A nanobody against pyridoxamine 5'-phosphate oxidase

The starting design is a 112-residue nanobody, modelled against strands and neighbouring helices of pyridoxamine 5'-phosphate oxidase from Novispirillum itersonii.

Target sequence: MSDLPAIRPPILPLSDAVLSFIASCGSIRLASRTAAFRPIAARGLSVVVADRSSGLLRVCVSTPGCRPLLEAVQDSGTLAVALSQPLTHRSLQIKGRDAVLTGIQPEDRDQIDRLRRIMALDLRELGYDTSLTDSFWKAAEDPLTGITFTAAALFDQTPGPAAGSAIDGRTGPSLP

Starting nanobody: EVQLVESGGGLVQAGGSLRLSCVASGIILSEYSMAWYRQPPGNERDWVATIFRSGTFYADSVKGRFTVSRDNAKNTLYLQMNSLEPEDTATYYCWDFSKGIWGQGTLVTVSS

Predicted structure:
């Protein structure tokens, strides 16, 4: 086996339905770890498809607000992304591999703007003041960094009997 | 004591090519995520390309025209720029995501 090429896990294909779900999630939580296995968590501003054919996604974060996470990603190349829709509680975890720090592009900012609108609508539907998240969205005015990664596995995180189950990327997470 | 020094900028006609270099000291480039950024006159710095290990990533505006690479023996990062356009006119900087270090930059002017 040592004389054979390394086997790389296959790219996880993501259907249009899963990508549409990812693009609709206003709650983005990120986790990584240092090489010493110390966990680091942060909030993300957006997720976009960086390259569909190669299975690449990109999250966008505040550079100064997320420095410990960015250092952990560079140290370990690991990233987990927890996504949820506040209104429905539908939730998905993406386990990423080969995470790399990149810059951002105009589509990252466009997605931040879209998610801000989605969050405001969700908050209004739930009866909250839509200004509740204003301080969070001010992070989009910071210098921003992209974390580009390969989606390696998906897990349903919607509360219910299927929570924690692996899913194959063709259908989205469970309905509540 | 990390230092990044860019060179290779100059005046070039549209459609031409140019290769930029970034020589590093105080770090081993192959161990870190390294990037090229550019600052057009009167504008903010924009990301151009990243290289980490064997992976390369490009801004959409330069994809297919620019290639980032490195020479580990010379601890040098390169940016090969082909099919240059006037919109590529900028000061080009190399950037180290780990240390947060900029070089001094090298000016590229693309004339039409």

All structures and binding effects here come from computed models of the complex, not from measurement. Numbering is sequential along each chain and follows no antibody scheme.

The binder sits over target residues V100 to Q105. In its CDR2, T50 rests on target T102, F52 on V100, and F57 on both of these and T148. Its CDR3 places F97 against target L101, T102 and T145, while S33 in CDR1 hydrogen-bonds with target Q74 and the L101 backbone. From the framework, W47 covers target T102, G103 and Q105, and D60 makes a backbone hydrogen bond with target Q105, close to the similarly charged E107. Each mutant is built on and compared with the reference, the best design so far. Changes always name binder residues.

The model says F52L greatly weakens the interface. F52 lies against target V100, and with leucine the binder has no reliable placement. Leucine is still hydrophobic, so the ring's size or flat shape may be what matters.

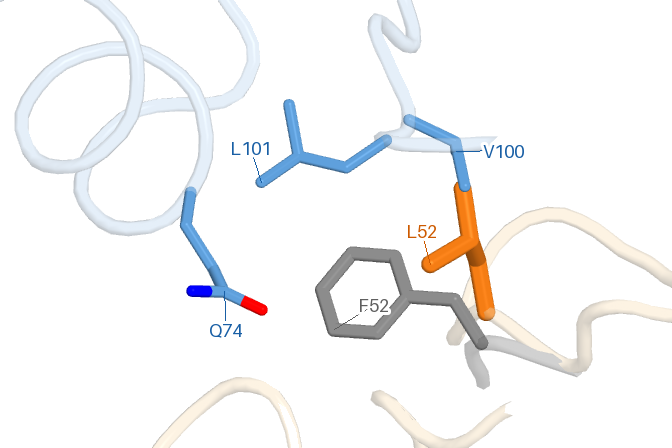
F52L overlaid on the reference pose near target Q74, V100 and L101, with the old side chain gray, the new one orange and target residues blue. The close-ups each come from a single predicted structure, whose polar contacts are dashed; the text goes by what most predictions agree on, which may be fewer bonds.

T50N+F52H+F97I is flagged for a large predicted affinity loss. The original residues together cover target V100, L101, T102 and T145, and the mutant finds no convincing pose. Added polarity and the loss of two phenyl rings could spoil that packing, though the effects cannot be separated.

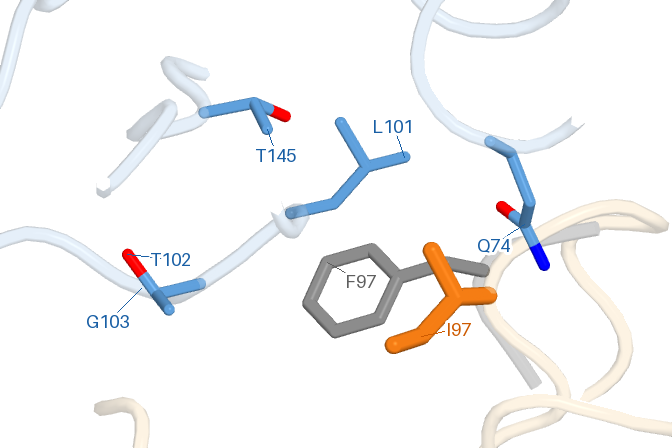
F97I beside target L101, T102 and T145.

With G100R, the binder is expected to hold the target far more loosely. This CDR3 glycine has no steady target contact, and the mutant cannot be placed reliably, so contacts do not explain the loss.

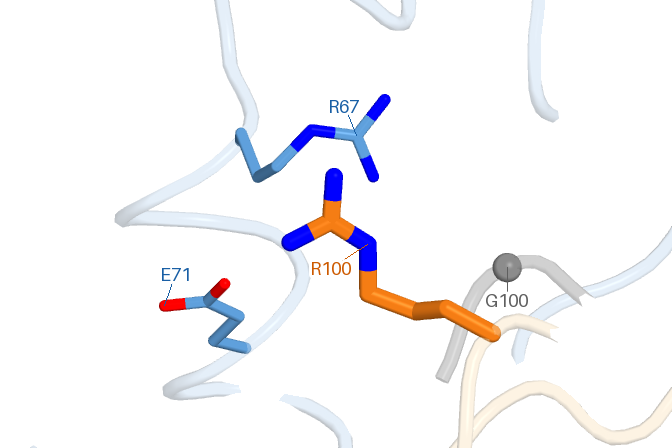
G100R overlaid on the reference pose near target R67 and E71.

F57Y+F97R+S98G, compared with the reference, is predicted to reduce affinity sharply. No dependable pose emerges. Putting a charge where F97 meets target L101 is a plausible cause, but the mutant also alters the ring over target V100 and removes a serine that grazes target Q74.

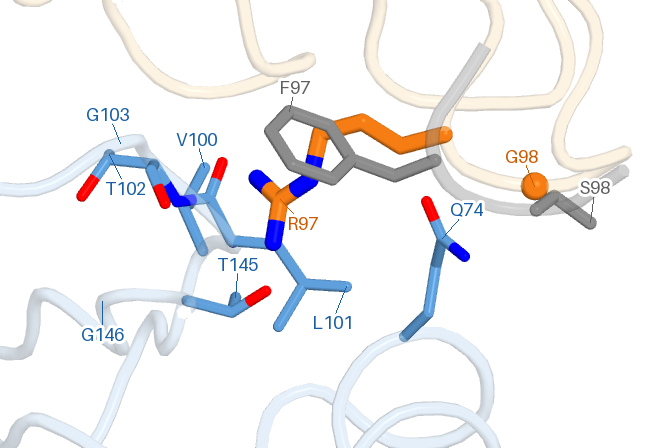
F97R and S98G overlaid on the reference pose near target Q74, L101, T102 and T145.

According to the model, S33T weakens the interface severely. The serine hydrogen-bonds with target Q74 and L101, whereas the mutant's placement is uncertain. Threonine keeps the hydroxyl, but its extra methyl may not fit this reference's close arrangement.

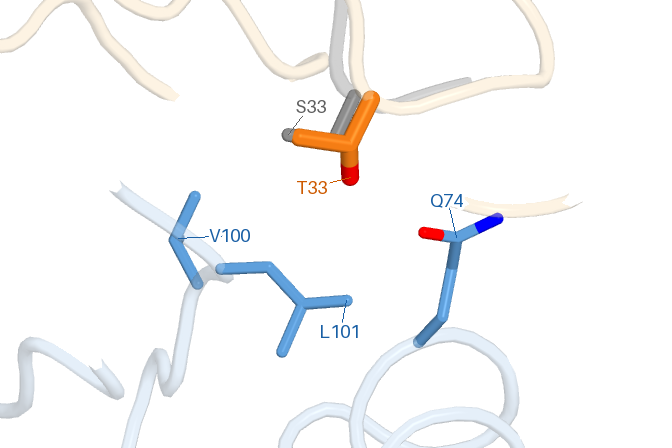
S33T beside target Q74, V100 and L101.

S98K is flagged as making little difference to predicted affinity. The CDR3 serine only brushes target Q74, while lysine reaches target D75 and forms a salt bridge. The cost of drawing two charges away from water may offset their attraction. The starting design remains the reference.

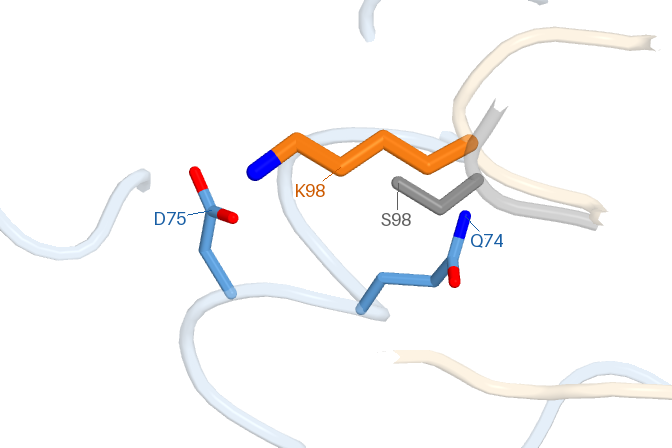
S98K beside target Q74 and D75.

With E31R+G55I+S98K, the binder is predicted to bind more tightly, and this becomes the reference. In CDR2, I55 packs against target V100, where glycine made no steady contact. Binder position 31 has no lasting contact before or after, and K98 here only skims target E71 and Q74. The added hydrophobic packing is a likely contributor, but no mutant isolates it.

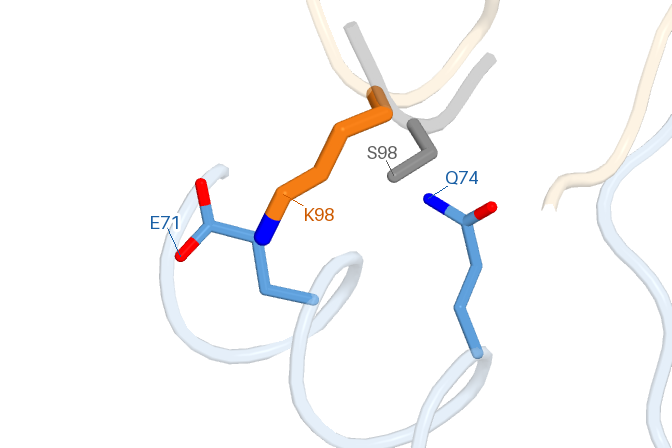
S98K beside target E71 and Q74.

Y32N+F97N, compared with the reference, is predicted to reduce affinity. Binder position 32 loses its light touch on target Q74, and N97 keeps target L101 but gives up T102 and T145. A small amide probably covers this patch less well than a ring. Binder D60 gains packing on target Q105, apparently too little to compensate.

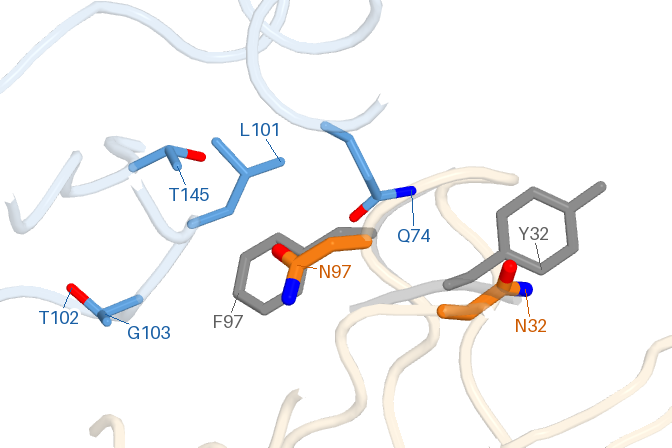
F97N and Y32N beside target Q74, L101, T102 and T145.

The model says F57Y+F97H+K98R leaves the interface about as strong, so the reference stays. Y57 keeps the phenylalanine's contacts with target L56, V100, T102 and T148. H97 holds target L101 and T102 but loses T145, while R98 lies more fully against target Q74. Histidine's flat ring may stand in for F97, or the other changes may mask a cost.

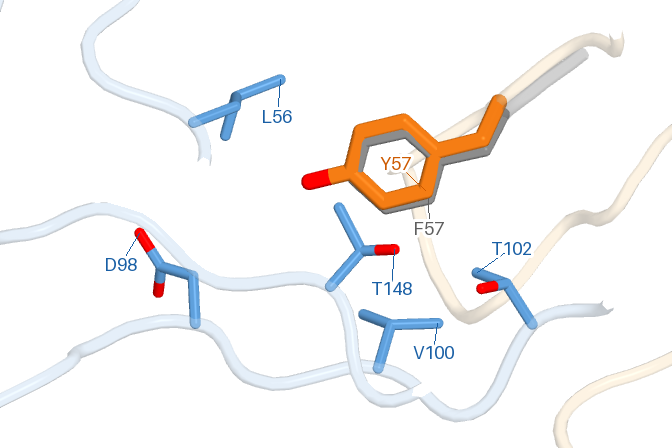
F57Y beside target L56, V100, T102 and T148.

F57H+G100R is flagged for a large predicted affinity gain, and both changes are carried forward. H57 meets the same target residues as F57, and binder I55 gains contact with target D98. Where glycine had no steady partner, R100 packs against target R67. Arginines can stack despite their like charges, but G100R alone was predicted to harm the starting design, so any benefit seems to depend on H57 or the earlier changes.

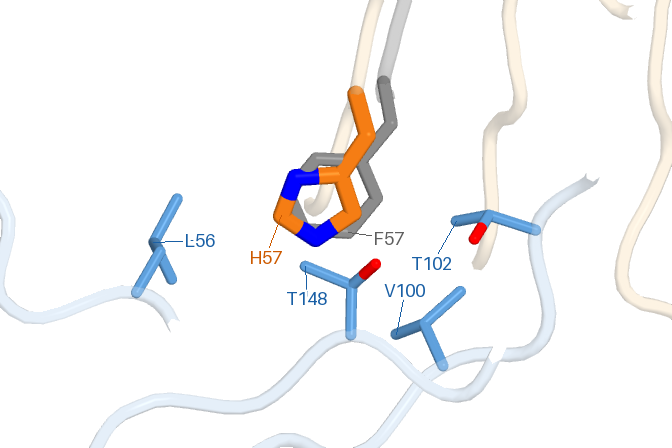
F57H beside target L56, V100, T102 and T148.

On this binder, S33T is expected to tighten binding, and it joins the reference. Serine and threonine both only graze target Q74, V100 and L101, so the contacts do not explain the gain. The serine no longer makes the hydrogen bonds it had at the start, which may be why a previously damaging change is now tolerated.

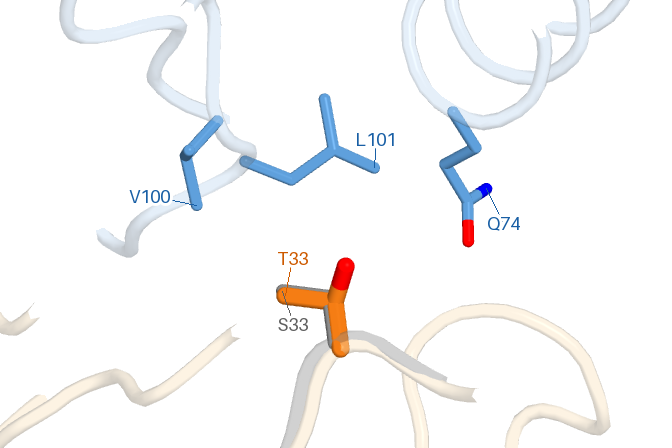
S33T beside target Q74, V100 and L101.

F52L+F97V+R100D, set against the reference, is predicted to reduce affinity greatly. L52 still reaches target V100, but V97 keeps only target L101 and loses T102. D100 leaves target R67 despite its complementary charge, perhaps because aspartate is too short. Binder T50 also loses the hydrogen bond it makes to the target L101 backbone in the reference.

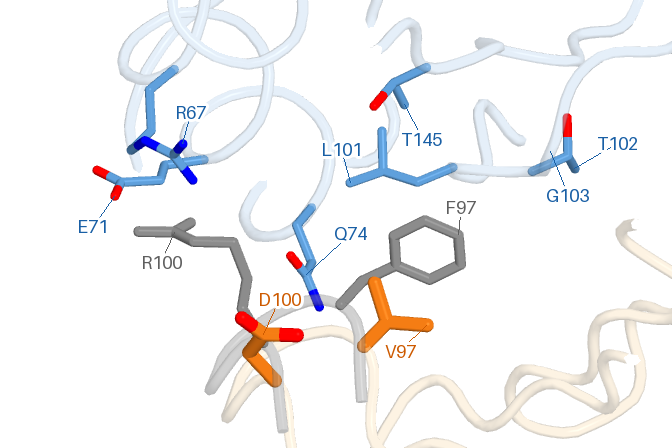
F97V and R100D beside target R67, L101 and T102.

The model finds that T50Q+F97Q leaves a much weaker interface. Both original residues engage target L101 and T102, and the mutant has no trustworthy pose. Flexible glutamines may reproduce neither threonine's short-reach hydrogen bond nor phenylalanine's flat packing surface.

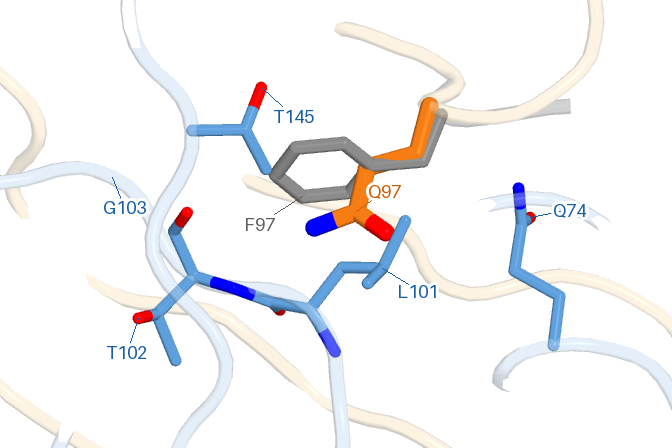
F97Q overlaid on the reference pose near target L101 and T102.

I55T+K98L is flagged as roughly neutral for predicted affinity and is not kept. T55 retains target V100 but loses D98. L98 trades the salt bridge that K98 now makes with target D75 for packing on target L70, E71, Q74 and L101 and a backbone hydrogen bond with R67. Binder T33 gains hydrogen bonds to target Q74 and packing on L101, while binder R100 stops packing against target R67. The gains and losses appear to cancel.

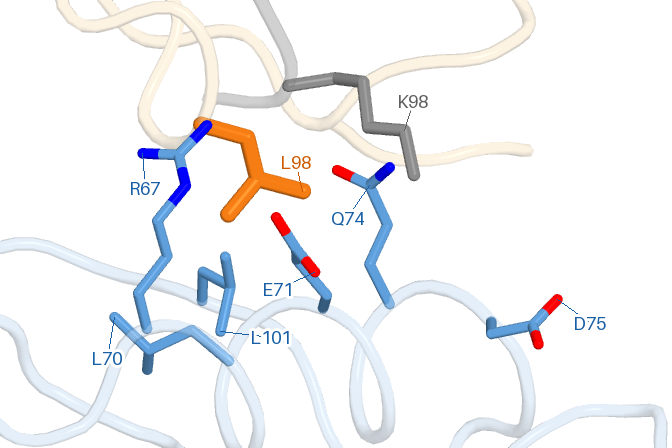
K98L beside target R67, L70, E71, Q74, D75 and L101.

With F97V alone, modelled binding is far looser. The phenylalanine rests on target L101 and T102, and with valine no credible complex forms. This isolates binder position 97 and suggests that hydrophobicity is not enough without the ring's reach and shape.

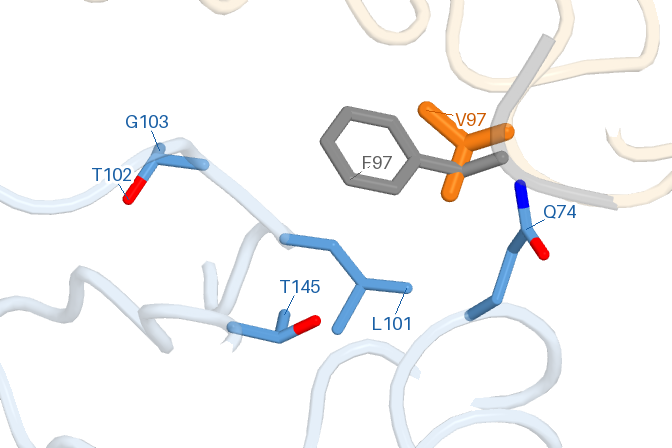
F97V beside target L101, T102 and T145.

Y58W+A59Q+F97L, relative to the reference, is predicted to lower affinity steeply. Binder Y58 and A59 only brush target Q105, and the mutant's pose is unresolved. Losing the ring over target L101 and T102 may be responsible, though the bulkier CDR2 residues could also interfere.

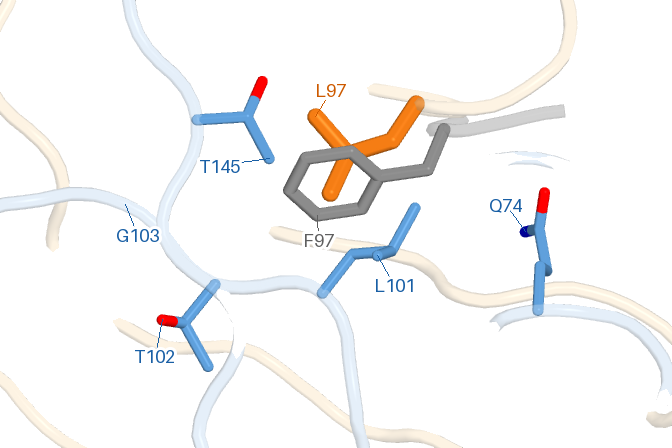
F97L beside target L101, T102 and G103.

The model says T33G+F97Y greatly weakens the interface. Glycine removes a side chain lying lightly against target Q74, V100 and L101, and tyrosine adds a hydroxyl to the ring on target L101 and T102. No reliable pose results, and either a looser CDR1 or a poorly accommodated hydroxyl could be the cause.

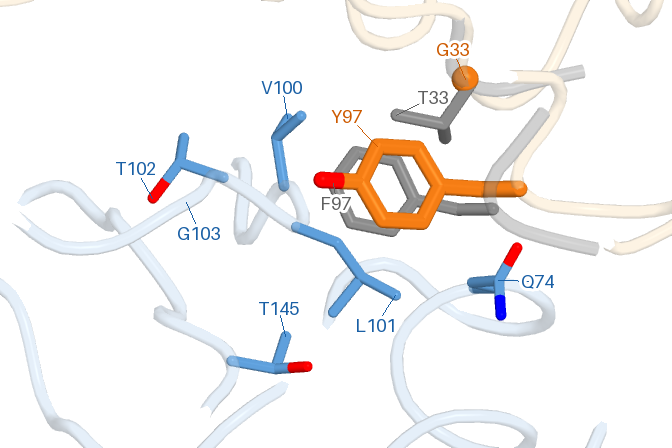
F97Y and T33G overlaid on the reference pose near target Q74, V100, L101 and T102.

I55T+F97T is flagged for a large loss of predicted affinity. T55 leaves target D98 and hardly reaches V100, while T97 exchanges packing on target L101 and T102 for a faint touch on Q74. Binder T50 loses its hydrogen bond to the target backbone. I55T also appeared in a neutral mutant, so suspicion falls mainly on F97T.

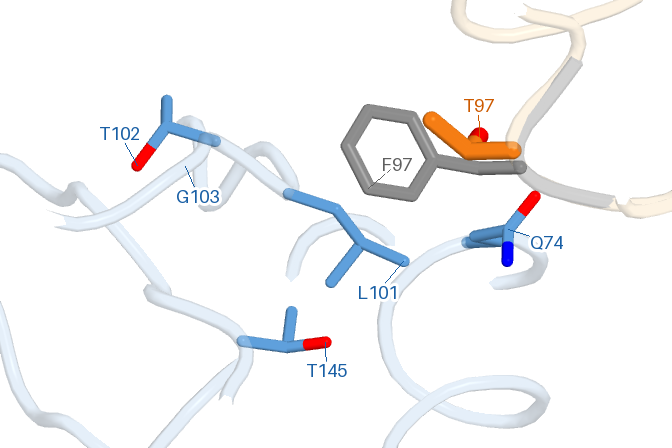
F97T beside target Q74, L101 and T102.

The best design overall is E31R+S33T+G55I+F57H+S98K+G100R. Its interface is modelled with confidence, and it is predicted to bind far better than the start.

Final nanobody: EVQLVESGGGLVQAGGSLRLSCVASGIILSRYTMAWYRQPPGNERDWVATIFRSITHYADSVKGRFTVSRDNAKNTLYLQMNSLEPEDTATYYCWDFKKRIWGQGTLVTVSS

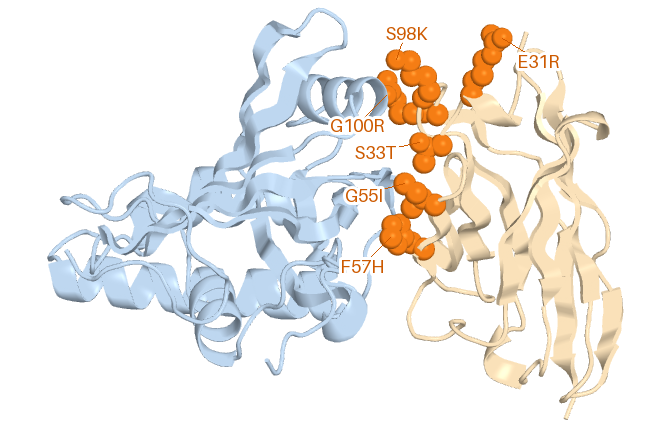
The final complex, with the target pale blue, the binder pale orange and side chains that differ from the start as orange spheres.

The predictions favor a binder that closely covers the target strand from V100 to T102. On the binder, that means phenylalanines at 52 and 97, a ring at 57 (histidine in the best design), and T50 hydrogen-bonding to the target backbone. Hydrophobic I55 extends this cover, though its benefit is seen only alongside other changes. Framework W47 and D60 hold the adjoining target loop at Q105 and were never varied.

Along the target helix from R67 to D75, the preferences depend more on context. Binder position 98 accommodates either a lysine salt bridge or leucine packing, and T33 and R100 are favored only with other changes in place. The predictions argue against leucine at binder position 52 and, most consistently, against giving up F97. Every mutant with a non-aromatic residue there fares worse, as does the one with tyrosine, although only valine is tested alone. Only the mutant carrying another compact, flat ring, histidine, keeps its predicted affinity.